Substitutions in a minibinder directed at aspartate carbamoyltransferase

The target was aspartate carbamoyltransferase, with the sequence: MIKTRHLLDLDDADRPFIEALIARARQFKQGIPNEGSRLRGRVVLGMFFETSTRTTTSFAVAAQRLGAAWINFRTDGSSLSKGESLEDTMHTVQAIGADAIVVRHPEAGFPQALARHFDGAILNAGDGAHAHPTQGLLDAMTLLEEFGDLTGRRLVICGDIRHSRVARSSARAAWLLGAAVTLCGPPSLLPPSEPGWGFAQLSSDFDAVLSAADALMLLRVQKERALGDDLPPYEDLAKWYGLTQARASMLAPHCIIMHPGPVNRDIEVEGQLMRNERSRIDRQVENGVYVRMAVLERTLGQASRERAA

The starting minibinder had the sequence: GELEKFLVNLMTSYLLSLMEQGTPQERIEKAMERLKKYNPDELVDKAYEEARREMEREIAERQ

Co-folded model of the target and the binder:
Amino acid sequence: MIKTRHLLDLDDADRPFIEALIARARQFKQGIPNEGSRLRGRVVLGMFFETSTRTTTSFAVAAQRLGAAWINFRTDGSSLSKGESLEDTMHTVQAIGADAIVVRHPEAGFPQALARHFDGAILNAGDGAHAHPTQGLLDAMTLLEEFGDLTGRRLVICGDIRHSRVARSSARAAWLLGAAVTLCGPPSLLPPSEPGWGFAQLSSDFDAVLSAADALMLLRVQKERALGDDLPPYEDLAKWYGLTQARASMLAPHCIIMHPGPVNRDIEVEGQLMRNERSRIDRQVENGVYVRMAVLERTLGQASRERAA
Amino acid sequence: GELEKFLVNLMTSYLLSLMEQGTPQERIEKAMERLKKYNPDELVDKAYEEARREMEREIAERQ
């Protein structure tokens, strides 16, 4: 009857979807009775073809807190994109009994390809420069916790926008909640003029956008995704787009600093600023667990289990 | 080939997760029977041995 609920991206998400996920994540953060029994008997398979200790651990903790089994797939350099059959792989996944796959892959669209060959749910943990939906949700949750209502709040995201799945997903999540989003970076690293980015303002002048920001999210350079000849020199990135102490002094008193991690010290942000009173980086990490709990529960909850039975 | 190595790694990860959870050996053997419906016996047995070695390594590292 009804297929499982994938989470591949936020491209078709609407405001009610974002609000419901965050509301449930907040409930988990406050403490939910019997949380450890909600996904008892369910199996979640982690398939990370791109290394990510932070995201892998966050999903594992979320699954285990809900009582699901977590299987950490050890790739050891193996790759499904090297012409290996997805259909043959999914026969083995079927024999394992996985109810969901949490997948990270360097190729955009790989989660959609898995979804065509898997009866359970696919949860995207990052696909190239395309999407990082749980990061988008946790960043939006962090903003809502800080400001209560994002209508008219100004979010500036600065750095390598073109190659950042985080920028793509977090900007959209915040915008759906009412934020005014500015994407800032070197001209060569701004997104192309394509559908899906038209909701945001673009700027290549970081100094001009600082004083009006309510929240500032810094991005590390995505060298592994960049074409080799497109990346500006690191000196120019730090000089013109790094959050220095001088630039921090231009921020409104209430402006918070965010970063999805991991941080390249002294390129996109001076290290002292990561730990000061403006920083919400630790809160982002914490909220990631609760968002992933809410996503796993939505995907694998009692209604989905009844259909599988 | 490369597919066989990928599948051995996938089955190893699964069997290791069962061992880490304290799954009784009888249930691990039933899990291996399910895997053998889709994979040659020798690849499943190889995955079991790799998982067992990794579990022993993890136990030794805790001491």
């Amino acid at each position: 009857m009804i297929k499982t609920r994938h989470l591949l991206d936020l491209d078709d998400a609407d405001r009610p979807f974002i609000e419901a996920l965050i509301a449930r994540a907040r409930q988990f953060k406050q403490g939910i009775p019997n949380e450890g029994s909600r996904l008892r008997g369910r199996v979640v398979l982690g398939m990370f073809f791109e290394t990510s200790t932070r995201t892998t651990t966050s999903f594992a903790v979320a699954a285990q807190r809900l009582g699901a089994a977590w299987i950490n797939f050890r790739t050891d350099g193996s790759s499904l994109s090297k012409g290996e059959s997805l259909e043959d792989t999914m026969h083995t996944v079927q024999a394992i009994g996985a109810d969901a796959i949490v997948v990270r892959h360097p190729e955009a669209g790989f989660p959609q390809a898995l979804a065509r060959h898997f009866d359970g749910a696919i949860l995207n943990a990052g696909d190239g420069a395309h999407a990082h939906p749980t990061q988008g949700l946790l960043d939006a949750m962090t903003l809502l916790e800080e400001f209560g209502d994002l209508t008219g709040r100004r979010l500036v995201i600065c750095g390598d926008i073109r190659h950042s799945r985080v920028a793509r997903s977090s900007a959209r999540a915040a915008w759906l909640l009412g934020a005014a989003v500015t994407l800032c970076g070197p001209p060569s690293l701004l997104p192309p003029s394509e559908p899906g980015w038209g909701f945001a303002q673009l700027s290549s002048d970081f100094d001009a956008v600082l004083s009006a920001a309510d929240a500032l999210m810094l991005l590390r350079v995505q060298k592994e995704r960049a074409l080799g000849d497109d990346l500006p020199p690191y000196e120019d990135l730090a000089k013109w787009y790094g959050l220095t102490q001088a630039r921090a002094s231009m921020l409104a008193p209430h402006c918070i600093i965010m970063h999805p991690g991991p941080v390249n010290r002294d390129i996109e942000v001076e290290g002292q600023l990561m730990r000061n009173e403006r920083s919400r980086i630790d809160r982002q990490v914490e909220n990631g667990v609760y968002v992933r709990m809410a996503v796993l529960e939505r995907t694998l909850g009692q209604a989905s289990r009844e259909r599988a039975a | 080939g490369e597919l066989e190595k990928f599948l051995v790694n996938l089955m190893t990860s699964y069997l290791l997760s069962l061992m880490e959870q304290g799954t009784p050996q009888e249930r691990i053997e039933k899990a291996m029977e399910r895997l053998k419906k889709y994979n040659p016996d020798e690849l499943v047995d190889k995955a079991y041995e790799e998982a067992r070695r990794e579990m022993e390594r993890e136990i030794a590292e805790r001491q």

All structures and effects described here were computed, and none was measured in an experiment.

(1) The mutant carrying Y38V and I59V was predicted to bind more tightly than the starting design and became the current lead. In binder helix 2, Y38 had rested against target H91 and A95, whereas the smaller valine kept only H91. Position 59, in helix 3, made no lasting contact with the target as either residue. A compact side chain may have fitted better at position 38, although the two substitutions were not tested separately.

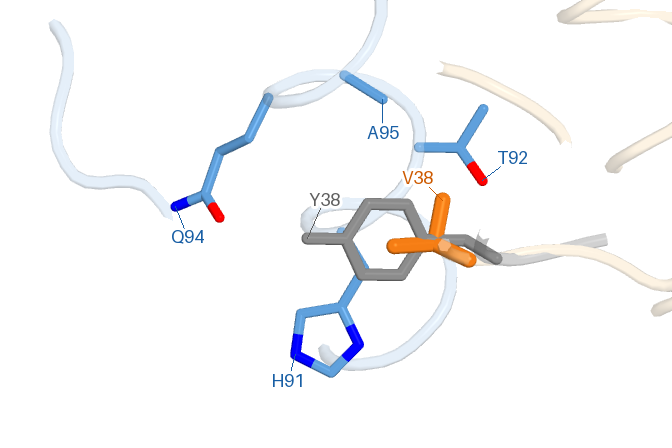
Y38V beside target H91, T92, Q94 and A95, with the old side chain in gray, the new one in orange and target residues in blue. Dashes in these pictures mark polar contacts in a single prediction; a bond that most other predictions lack is treated as absent in the text.

(2) L3F and N9D, both in helix 1, left predicted binding about the same and were not retained. Phenylalanine kept the leucine's contacts with target S85 and D88 and also reached L80. Binder N9 had only grazed target F73, R74, T75 and S78, while aspartate lay against F73 and hydrogen-bonded to S78. These gains may have been offset by the loss of contact between binder L7 and target T89.

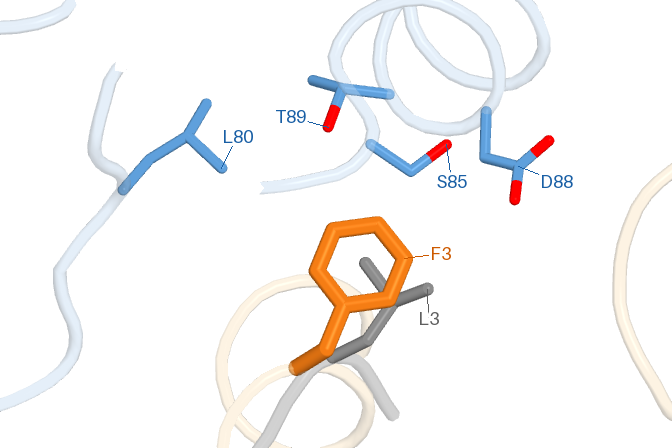
L3F with target L80, S85, D88 and T89.

(3) With L3V and S17K, the binder was predicted to bind more weakly than the current lead. The shorter valine no longer held target S85 and D88. Farther along helix 1, lysine met target I71 more fully than serine had, but binder S13 lost its packing against target F73. The lost contacts plausibly outweighed what the lysine added.

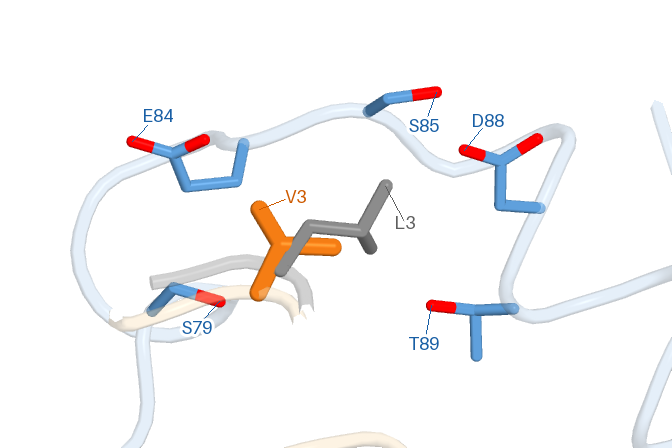
L3V with target S79, E84, S85, D88 and T89.

(4) Pairing L3T with S13Y gave a mutant predicted to bind far more weakly. In the current lead, L3 touched target S85 and D88, and S13 sat against target F73 while hydrogen-bonding to the backbone of R74. The mutant could not be placed reliably on the target, so its contacts were unknown. Tyrosine may have been too bulky beside F73, and threonine offered less nonpolar surface than leucine.

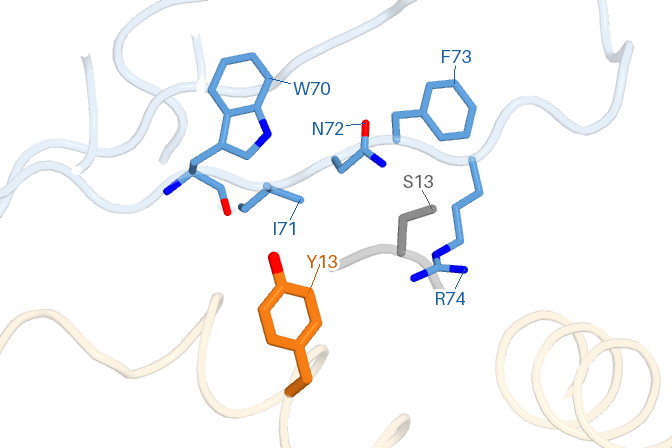
S13Y laid onto the earlier design's pose, with target W70, I71, N72, F73 and R74.

(5) The triple mutant L3F, Y14L and S17D was predicted to bind much more weakly, and its position on the target was uncertain. Binder Y14, in helix 1, had covered target I71 and I96, with S17 at the edge of I71. Because L3F had been tolerated in mutant 2, the likelier causes were loss of the aromatic ring at position 14, a new charge near the nonpolar I71, or both.

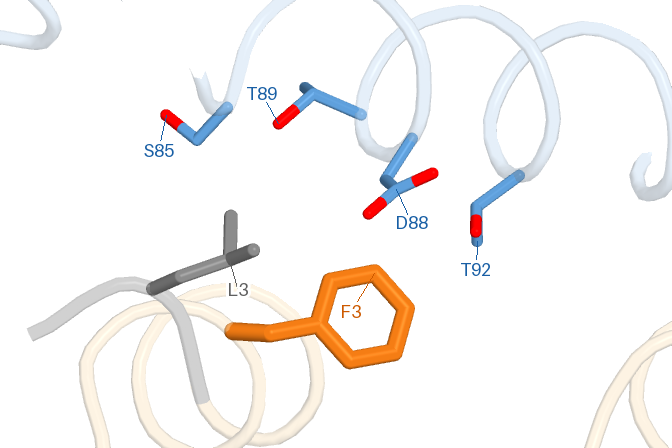
L3F with target S85, D88, T89 and T92.

(6) For L3H with Y14D, the prediction was far weaker binding. No dependable model of the complex emerged to show what became of the contacts of L3 with target S85 and D88, or of Y14 with target I71 and I96. A short, charged aspartate would be a poor partner for two isoleucines, though the histidine may also have contributed.

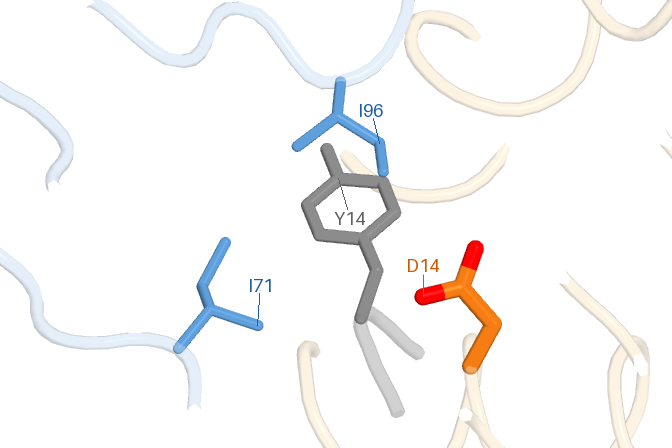
Y14D superimposed on the earlier design's pose, with target I71 and I96.

(7) Combining E2G, L7M and S13A in helix 1 produced a binder predicted to bind far more weakly, with no well-defined binding mode. In the current lead, E2 had no persistent target contact, L7 lay against target T89, and S13 engaged target F73 and the R74 backbone. Glycine may have loosened the start of the helix, but the contacts did not identify a cause.

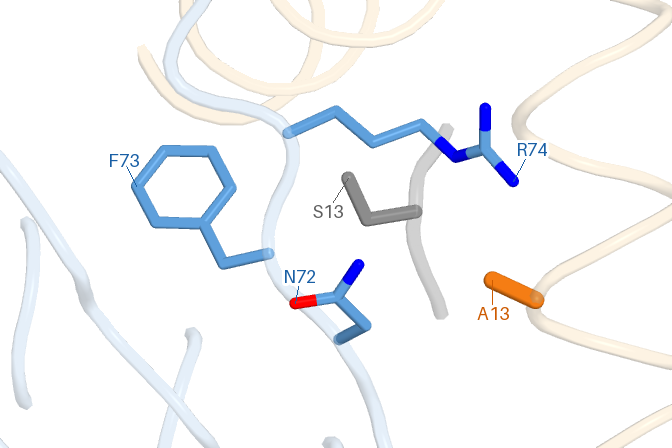
S13A laid onto the earlier design's pose, with target N72, F73 and R74.

(8) The mutant bearing L3F, S13A and R27E was predicted to bind more tightly and became the current lead, with Y38V and I59V still in place. F3 reached target S79 in addition to S85 and D88. A13 stayed against target F73 without the serine's hydrogen bond to the R74 backbone, and binder L7 lost its packing against target T89. Position 27, in helix 2, had no stable target contact before or after. The broader reach of phenylalanine, the helix preference of alanine or the altered charge could each have helped, but none was tested alone.

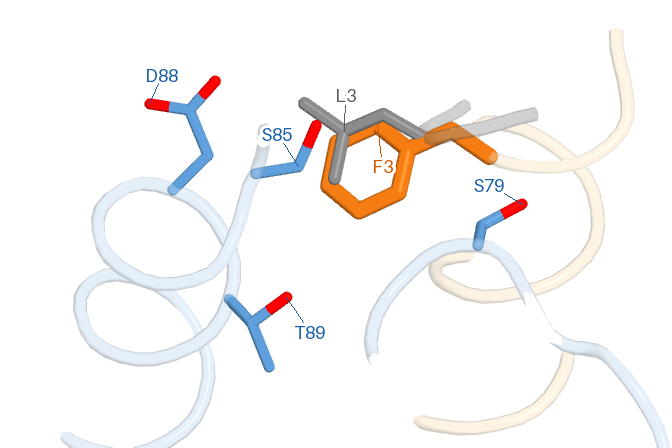
L3F with target S79, S85, D88 and T89.

(9) F3S, A13S and N39T together were predicted to weaken binding greatly relative to the new lead. Serine at position 3 gave up the contacts with target S79, S85 and D88, and binder F6 lost target T75. In the loop after helix 2, N39 had hydrogen-bonded to target T92, which threonine only brushed. S13 regained its bond to the target R74 backbone and binder N9 settled against target F73, but these gains apparently could not offset the losses.

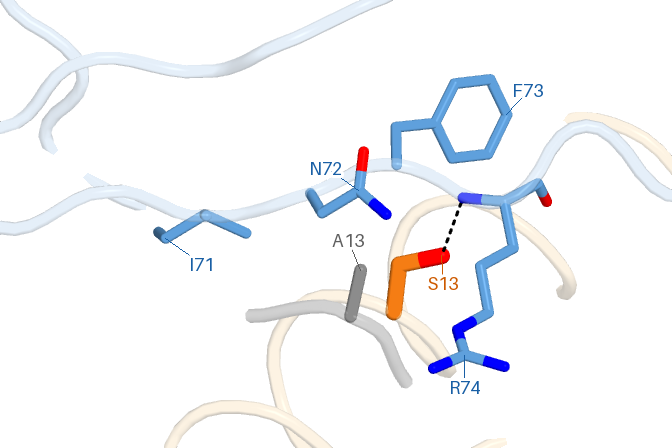
A13S with target I71, N72, F73 and R74.

(10) The F3M and Y14R mutant was predicted to bind more weakly. Methionine kept target S85 but not S79 or D88. Arginine still lay along target I71 and I96 and added a hydrogen bond to the I96 backbone, while binder R34 lost its own bond to the backbone of target A95. One hydrogen bond was thus traded for another, and the two flexible side chains may have covered the surface less well than the rings they replaced.

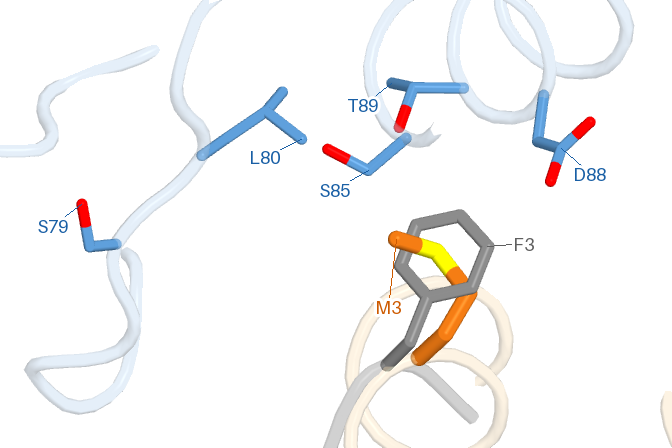
F3M with target S79, L80, S85, D88 and T89.

(11) Introducing L7M and T12A made no appreciable difference to predicted binding, and the current lead was kept. Methionine packed against target T89 and T92, which leucine had only skimmed, while position 12 formed no regular target contact in either form. The fuller packing brought no evident benefit. Since L7M was tolerated here alongside A13, E2G became the more likely cause of the result for mutant 7, although the backgrounds differed.

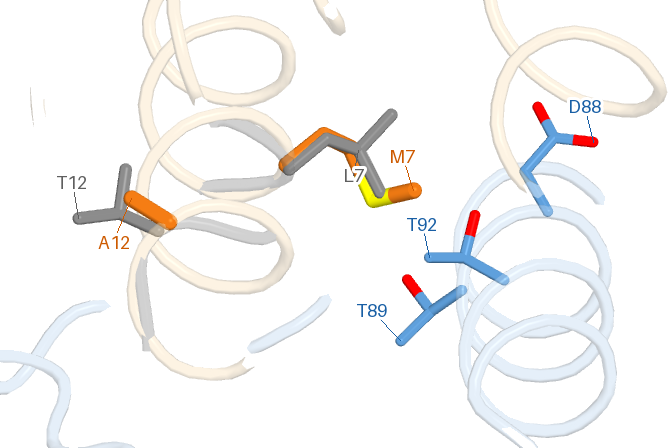
L7M and T12A with target D88, T89 and T92.

(12) With N9E, K36R and V38F, the binder was predicted to bind more weakly. Glutamate made fuller contact with target F73 than asparagine had, position 36 in helix 2 remained without a steady target partner, and F38 touched target A95 as well as H91. These added contacts did not explain the decline. However, F38 had the same partners as the original Y38, so this result and mutant 1 were both consistent with a preference for a smaller residue there.

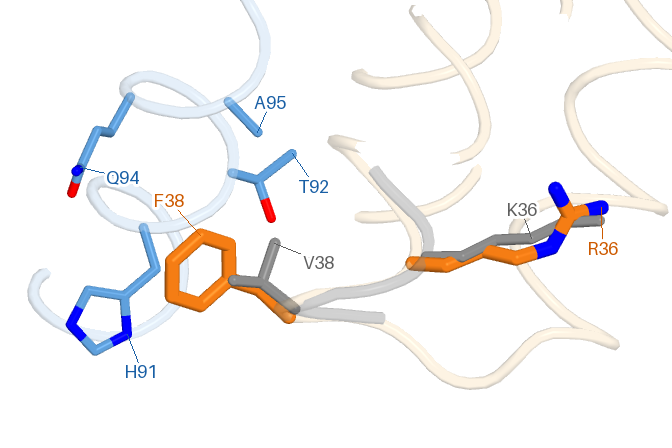
V38F and K36R with target H91, T92, Q94 and A95.

(13) N9M with N39T led to weaker predicted binding than that of the current lead. Methionine lay against target F73 and T75, where asparagine had made only glancing contact with F73. As in mutant 9, T39 lacked the hydrogen bond to target T92. The shared loss suggested that this bond mattered, although N39T was never tested alone.

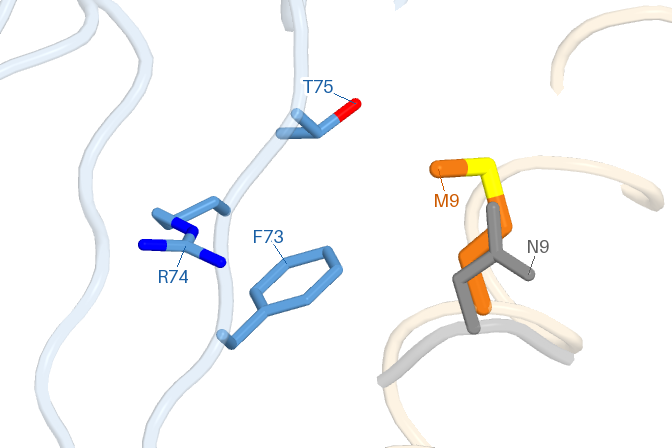
N9M with target F73, R74 and T75.

(14) The mutant combining F6A, Y14F and V59I was predicted to bind far more weakly and could not be positioned with confidence. Binder F6, in helix 1, had nestled among target F49, F73, T75, L80 and T89, a largely nonpolar site that alanine would be too small to fill. This was the most plausible cause, since Y14F kept the ring that had faced target I71 and I96, and V59I restored a starting residue outside the interface. Effects of those two substitutions could not be excluded.

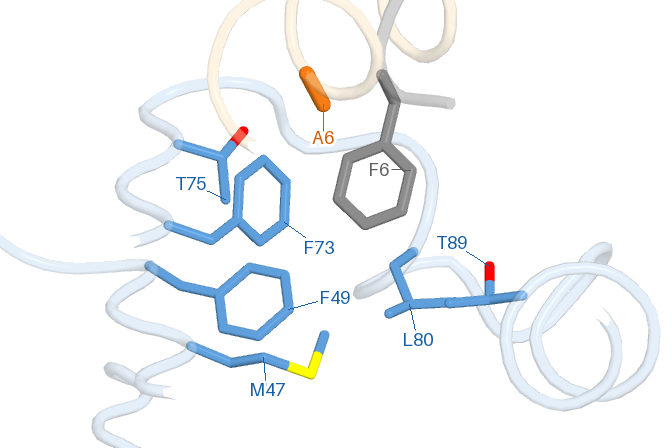
F6A superimposed on the earlier design's pose, with target M47, F49, F73, T75, L80 and T89.

The best design overall was mutant 8, which carried L3F, S13A, R27E, Y38V and I59V. It was predicted to bind far more tightly than the starting design, through a confidently modelled interface. Its sequence was: GEFEKFLVNLMTAYLLSLMEQGTPQEEIEKAMERLKKVNPDELVDKAYEEARREMEREVAERQ

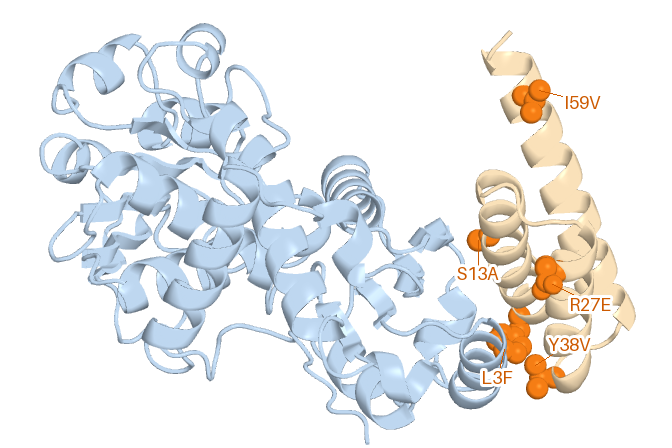
The final complex, with the target in pale blue, the binder in pale orange and side chains that differ from the start as orange spheres.

Taken together, the predictions favored a binder that presented a hydrophobic face of helix 1 to this target. That face had large aromatic residues at position 3, against target S79, S85 and D88, at position 6, in the site around target F49, F73 and L80, and at position 14, over target I71 and I96. Binder L10 contacted target L45, F73, T92 and I96, and binder M11 contacted T92, but neither was varied. Small side chains appeared to suit position 13, beside target F73, and position 38, beside target H91. Hydrogen bonds from binder N39 to target T92 and from binder R34 to the target A95 backbone completed the interface.

The predictions disfavored mutants with small or polar residues at position 3, alanine at 6, a bulky ring at 13 or 38, a charge at 14, threonine at 39 or glycine at 2. Extra contacts at positions 7, 9 and 17 came with no net gain. Because every mutant carried several substitutions, each of these preferences remained an inference.